# Side-chain swaps in a nanobody against DNA-binding protein G5P

The starting design was a nanobody (VHH) modelled against G5P, a DNA-binding protein from Inoviridae sp. All structures and outcomes here were predicted by a model, and none came from an experiment.

Target sequence: MNLVIEFFKEDESVLIRDIPANANRGALKLYYQIAYAHTGNKFPVMFNINLEEGQPPYKAGQYSLSQESFTVGQYDRFELARRLILVPIQK

Starting nanobody: QVQLQESGGGLVQPGGSLRLSCAASGSITSNNVLGWYRQAPGKQREPVAISMSDGDLLYAEPVKGRFTISRDNAQNKVYLQMNSLKPEDTAVYYCWLRDLSTGERSWGQGTQVTVSS

The predicted pose of the binder on its target:
Amino acid sequence: MNLVIEFFKEDESVLIRDIPANANRGALKLYYQIAYAHTGNKFPVMFNINLEEGQPPYKAGQYSLSQESFTVGQYDRFELARRLILVPIQK
Amino acid sequence: QVQLQESGGGLVQPGGSLRLSCAASGSITSNNVLGWYRQAPGKQREPVAISMSDGDLLYAEPVKGRFTISRDNAQNKVYLQMNSLKPEDTAVYYCWLRDLSTGERSWGQGTQVTVSS
Repeated sequence: MNLVIEFFKEDESVLIRDIPANANRGALKLYYQIAYAHTGNKFPVMFNINLEEGQPPYKAGQYSLSQESFTVGQYDRFELARRLILVPIQK
Repeated sequence: QVQLQESGGGLVQPGGSLRLSCAASGSITSNNVLGWYRQAPGKQREPVAISMSDGDLLYAEPVKGRFTISRDNAQNKVYLQMNSLKPEDTAVYYCWLRDLSTGERSWGQGTQVTVSS
């Protein structure tokens, strides 16, 4: 069974996080969409997927991750890569 | 399990302010993601403001700079301060909670906000 990423209809919109400037860089604006990963737990795990500026939100439905979207972090934690490429699951 | 009850909605003129409150039946902890969604007539429910468990605050673009989410864990409440209201903000506003330890989601009953002259 492959990892499935799901978007719900109510989450077909972009959310924005402003990061203030600091001594080393200017202010940043980051773009997110609420997503859910089906990891085998009883309930899907909520996370925020990063979007590029101007990228439309994913439509509700189920998606798989490209190979570059996967990473394994410290202590064998399954982690999303910095930028994910999602592919709709074809019927 | 957790029950949510919104209050503070009403009729307000464009440019006005409202503060929505949401009371939770159980304790609000750092393991909770809290937020506000809204649903305008004939439209899909959408997120407005989300308070993530790590302290990050996310806002929908139409409300950035005008709306502020906050929480009071000691009183088991979450708030939405809405300033500079516009007619397009007219909607039913829902308090929303996700418990990261159980994965369960909870929705409030909704409170109507109407922005009209």

Residues are numbered sequentially along each chain, not by an antibody scheme.

The nanobody's CDR2 lay along the target's Leu15–Asp18 strand and reached target Tyr32 and Ile34. CDR3 met the target's Phe43–Met46 stretch, while framework residues Tyr37, Gln44 and Arg45 faced the target's Lys9–Asp11 loop. Each variant was compared with the template, meaning the best design so far, and swaps were carried forward only where stated.

## CDR2 and CDR3 across the target's strands and loops

The swap I50M left predicted binding unchanged. Methionine rested against target Ile34 as isoleucine had, one hydrophobic side chain standing in for another, although binder Met52 lost contact with target Met46.

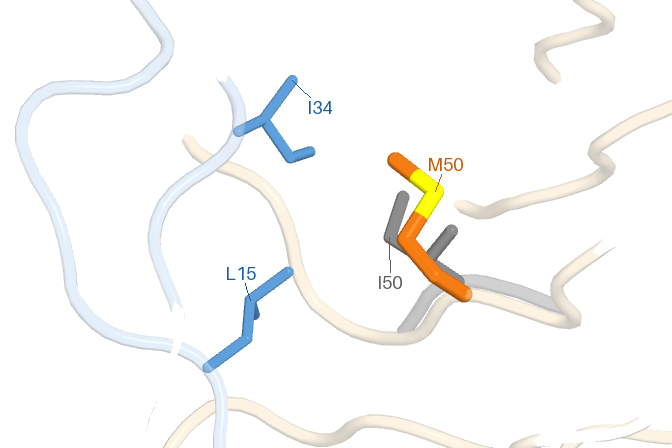
I50M beside target Leu15 and Ile34, with the old side chain gray, the new one orange and target residues blue. The close-ups each come from a single predicted structure, whose polar contacts are dashed; only those that persist from model to model count as bonds in the text.

T102I, in CDR3, was predicted to be tolerated. Both side chains only grazed target Phe43, so the added hydrophobic surface probably had little to cover. Elsewhere, binder Gln44 stopped packing against target Glu10.

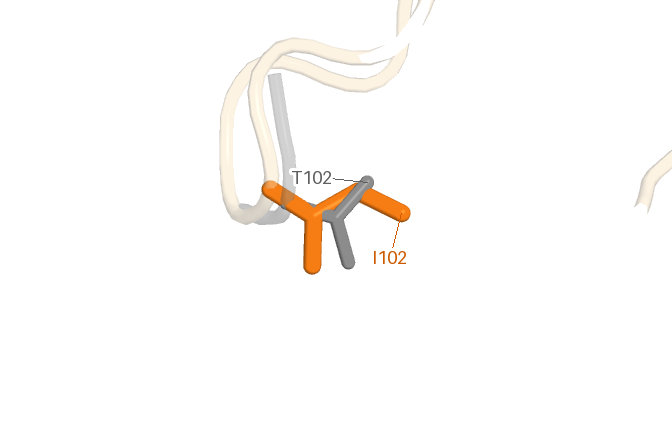
T102I, with no target residue near enough to draw.

L58M, in CDR2, performed about as well as the template in silico. Leucine had nestled against target Leu15, Arg17 and Tyr32. Methionine kept Leu15 and Tyr32 and exchanged Arg17 for Asn48, apparently an even trade.

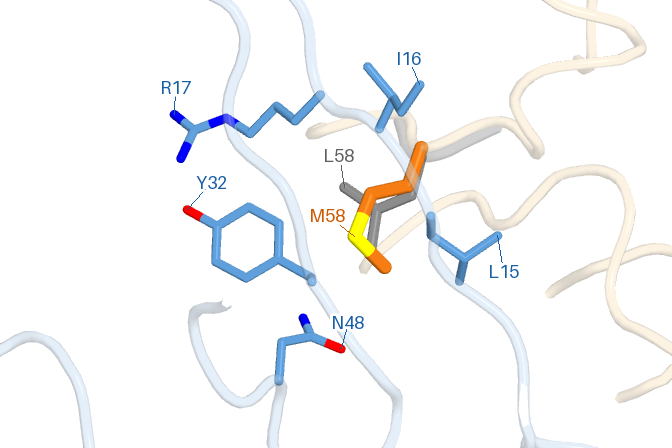
L58M among target Leu15, Arg17, Tyr32 and Asn48.

D56F+G103N outperformed the template in silico and replaced it. In CDR2, Phe56 gave up aspartate's salt bridge to target Arg17 but still leaned on that residue. In CDR3, Gly103 had hardly reached target Phe43, whereas asparagine supplied a side chain that met both Phe43 and Val45. That added packing may have helped, but this variant could not separate the two swaps.

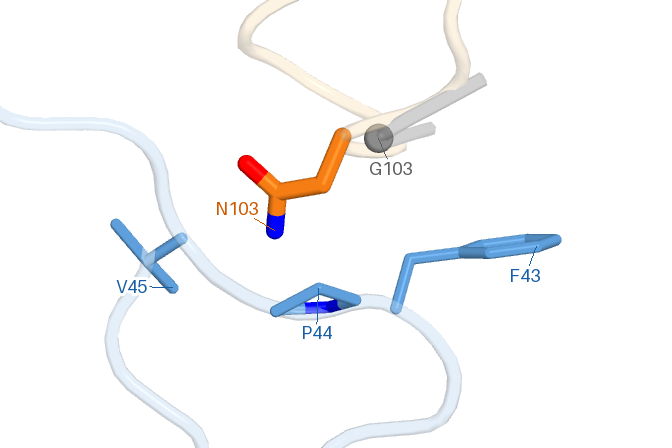
G103N beside target Phe43, Pro44 and Val45.

R98L was predicted to be advantageous and joined the template. Arg98 in CDR3 had contacted target Tyr36 and Met46 and hydrogen-bonded to the backbone of target Pro44. Leucine kept only Met46, which binder Trp96 no longer touched. These losses do not explain the gain, though a neutral side chain may be less costly to bury beside methionine than a charged one.

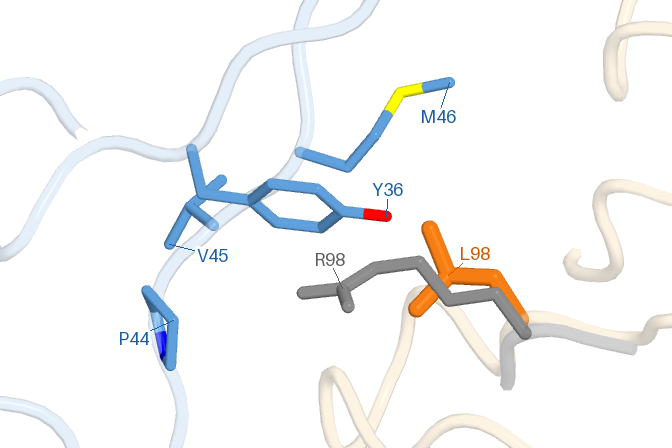
R98L with target Tyr36, Pro44, Val45 and Met46.

## Around target Arg17, Tyr32 and Asn48

L58M, repeated on this template, again made no real difference to predicted binding. As before, methionine held target Leu15 and Tyr32 while shifting from Arg17 to Asn48.

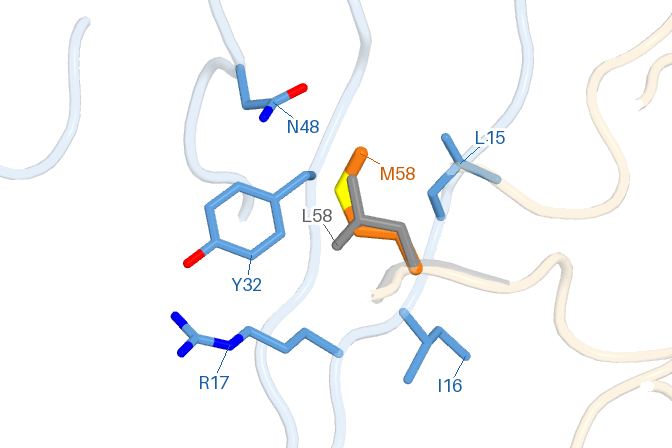
L58M near target Leu15, Arg17, Tyr32 and Asn48.

By the model, F56D+L58M was about as likely to bind as the template. Phe56 had been touching target Arg17 and Tyr32; aspartate lost Tyr32 but restored the salt bridge to Arg17, and Met58 behaved as before. Charge pairing and aromatic packing thus seemed interchangeable at binder position 56.

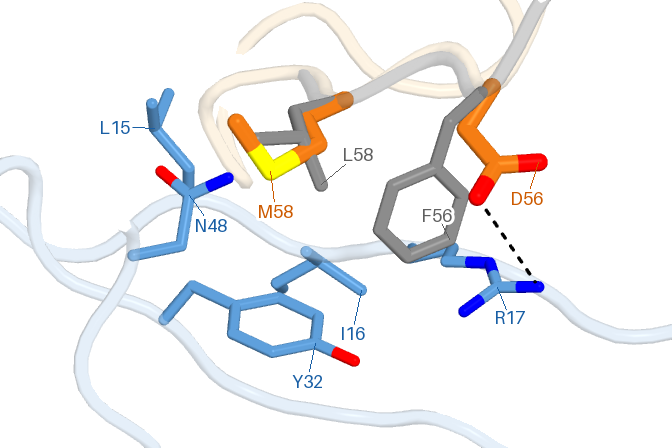
F56D+L58M with target Leu15, Arg17, Tyr32 and Asn48.

M52H+N103W underperformed in silico. Binder position 52 traded packing against target Met46 for a hydrogen bond to target Asn48. Trp103 kept target Phe43 and Val45 and touched Met46 in place of Pro44. Either ring might have fitted awkwardly, but the contacts did not show which swap mattered.

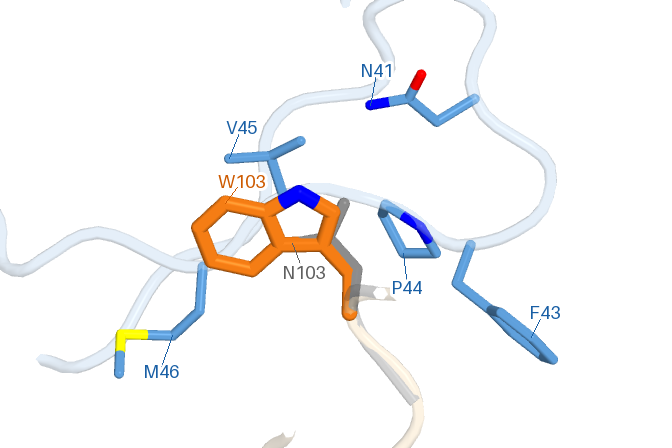
N103W against target Phe43, Pro44, Val45 and Met46.

With L58E, predicted binding was sharply reduced. The model could no longer place the nanobody reliably, so no new contacts could be read. Leucine had covered target Leu15, Arg17 and Tyr32, and burying a carboxylate on that largely nonpolar patch probably cost more than the nearby arginine could repay.

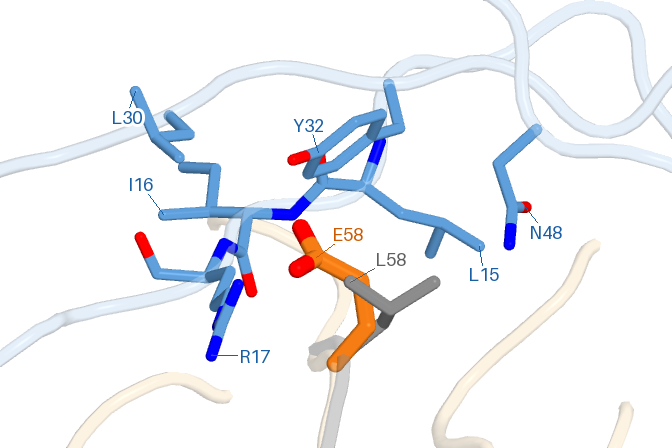
L58E laid onto the template's pose, near target Leu15, Arg17 and Tyr32.

## The target's Glu10 loop and the strands under CDR2

I50M+T102I+R105V was expected to hurt badly, and its binding position was uncertain. In the template, Ile50 touched target Ile34, Thr102 skimmed target Phe43, and Arg105 lay against target Phe8 and Tyr36 while forming a salt bridge with Glu10. The first two swaps had each been tolerated in the starting design, making the loss of Arg105 the main suspect, though R105V was never tried alone.

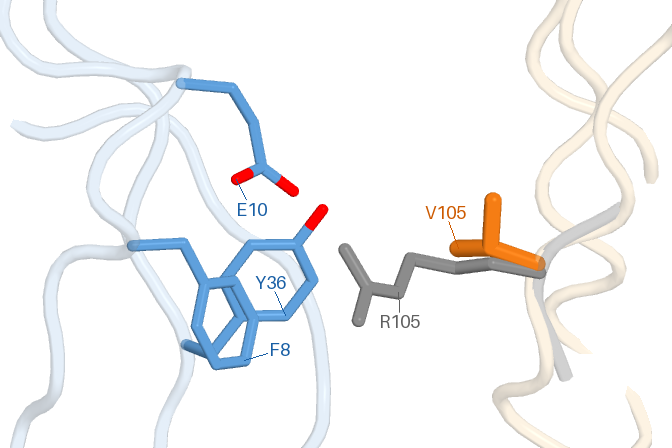
R105V overlaid on the template's pose, with target Phe8, Glu10 and Tyr36.

L57S was expected neither to help nor to hurt. Leucine and serine alike only brushed target Ile16 and Arg17, suggesting that this CDR2 side chain contributed little to the interface.

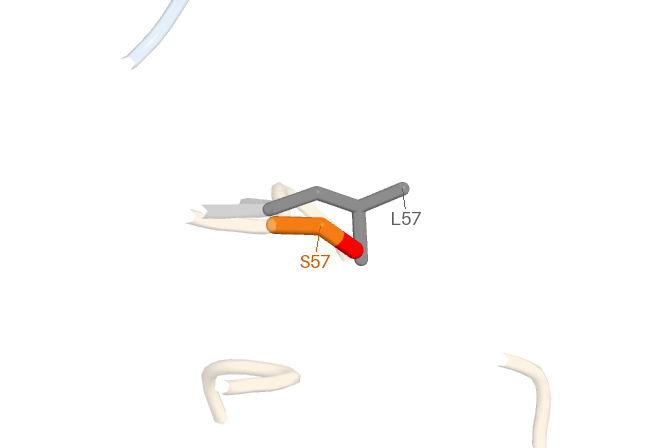
L57S, with no target residue close enough to show.

M52Y+L58M was far less likely to bind, by the model, which found no dependable arrangement for the complex. Met52 had rested on target Met46, and Leu58 on its usual patch. Since L58M alone was tolerated on this template, the bulky tyrosine probably crowded the interface, by itself or together with Met58.

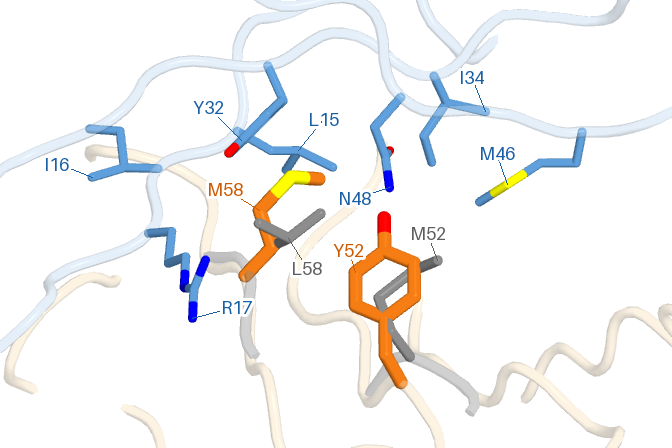
M52Y+L58M placed on the template's pose, among target Leu15, Tyr32, Met46 and Asn48.

## Along the target's Leu15–Asp18 strand

Predicted binding held steady with F56L. Leucine kept target Arg17 but lost Tyr32, and binder Lys64 came away from target Ile16. An aromatic ring again appeared dispensable at position 56.

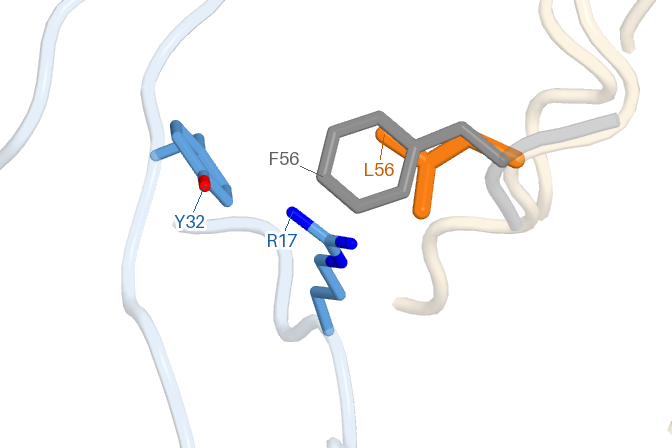
F56L beside target Arg17 and Tyr32.

L58F+Y59N was predicted to be severely damaging, leaving no trustworthy docked structure. Tyr59 had been joined to target Ile16 by a hydrogen bond between backbones, which asparagine could in principle also make. Phenylalanine may have been too large for leucine's place against target Leu15, Arg17 and Tyr32, but neither swap was tested separately.

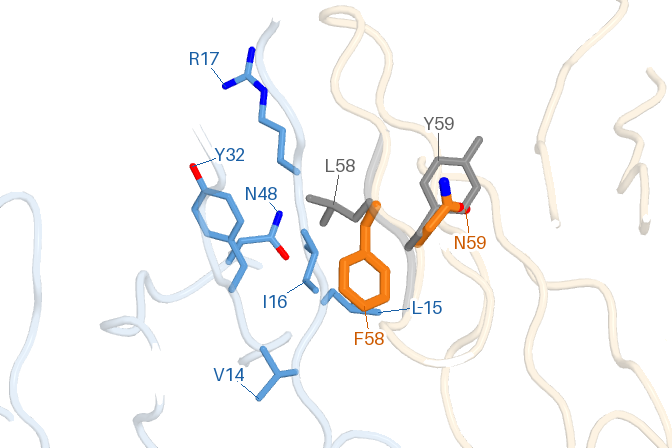
L58F+Y59N superimposed on the template's pose, by target Leu15, Ile16, Arg17 and Tyr32.

V33N+M52N+Y59R improved predicted binding and became the template. Asn33 in CDR1, like valine before it, scarcely reached target Met46. Asn52 gave up methionine's packing there and only grazed target Met46 and Asn48, while binder Trp96 regained Met46.

Arg59 kept the backbone hydrogen bond to target Ile16, added packing against it and formed a salt bridge with target Asp18, despite the like charge of target Lys29 nearby. Binder Lys64 lost its own contacts with Ile16 and Asp18. Arginine's long, positively charged side chain plausibly suited this strand, but the gain belonged to the three swaps together.

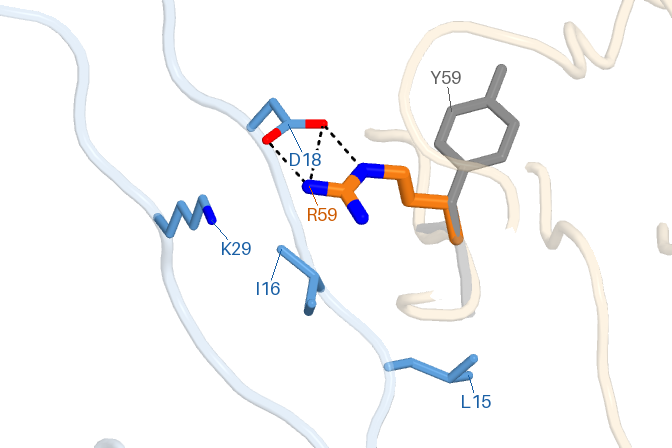
Y59R with target Leu15, Ile16, Asp18 and Lys29.

I50R+L58N underperformed by a wide margin in silico, and the nanobody could not be positioned with confidence. Ile50 had covered target Ile34, and Leu58 target Leu15, Arg17 and Tyr32. Putting charged and polar groups in their place probably disrupted the hydrophobic center of the interface.

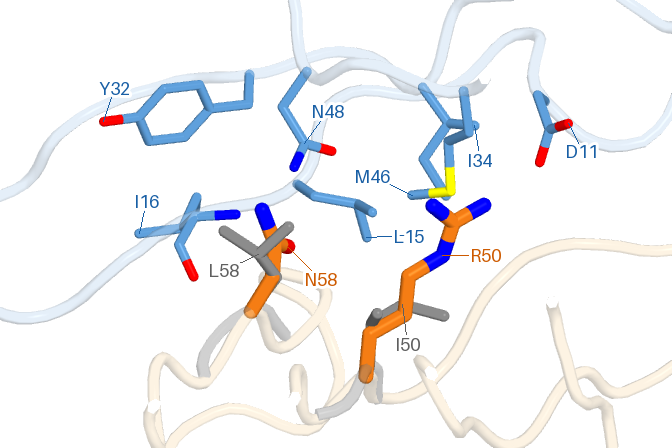
I50R+L58N laid onto the template's pose, near target Leu15, Tyr32 and Ile34.

## The interface as a whole

The best design carried V33N+M52N+D56F+Y59R+R98L+G103N. It far outperformed the starting nanobody in silico, and its interface was predicted with confidence.

Final nanobody: QVQLQESGGGLVQPGGSLRLSCAASGSITSNNNLGWYRQAPGKQREPVAISNSDGFLLRAEPVKGRFTISRDNAQNKVYLQMNSLKPEDTAVYYCWLLDLSTNERSWGQGTQVTVSS

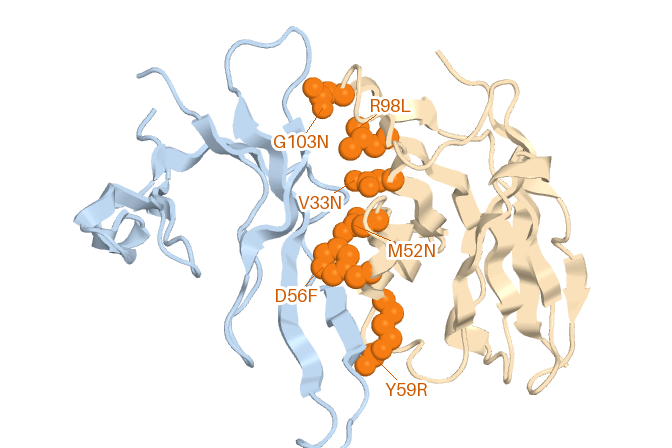
The final complex, with the target pale blue, the binder pale orange and side chains that differ from the start as orange spheres.

Against G5P, the predictions favored aliphatic side chains at binder positions 50 and 58, over target Ile34, Leu15 and Tyr32. Methionine was tolerated at either. Glutamate at 58 was strongly disfavored, as were combinations containing Phe58, Asn58 or Arg50.

In CDR3, they favored leucine over arginine at 98, beside target Met46, and supported keeping Arg105 paired with target Glu10, whose loop also met the framework. Asn103 against target Phe43 and Val45, and Arg59 along target Ile16 and Asp18, were favored as parts of combined swaps. Rings at binder position 52 and tryptophan at 103 appeared only in variants with reduced predicted binding and seem best avoided, whereas positions 56, 57 and 102 each accepted a change of chemistry with little predicted effect.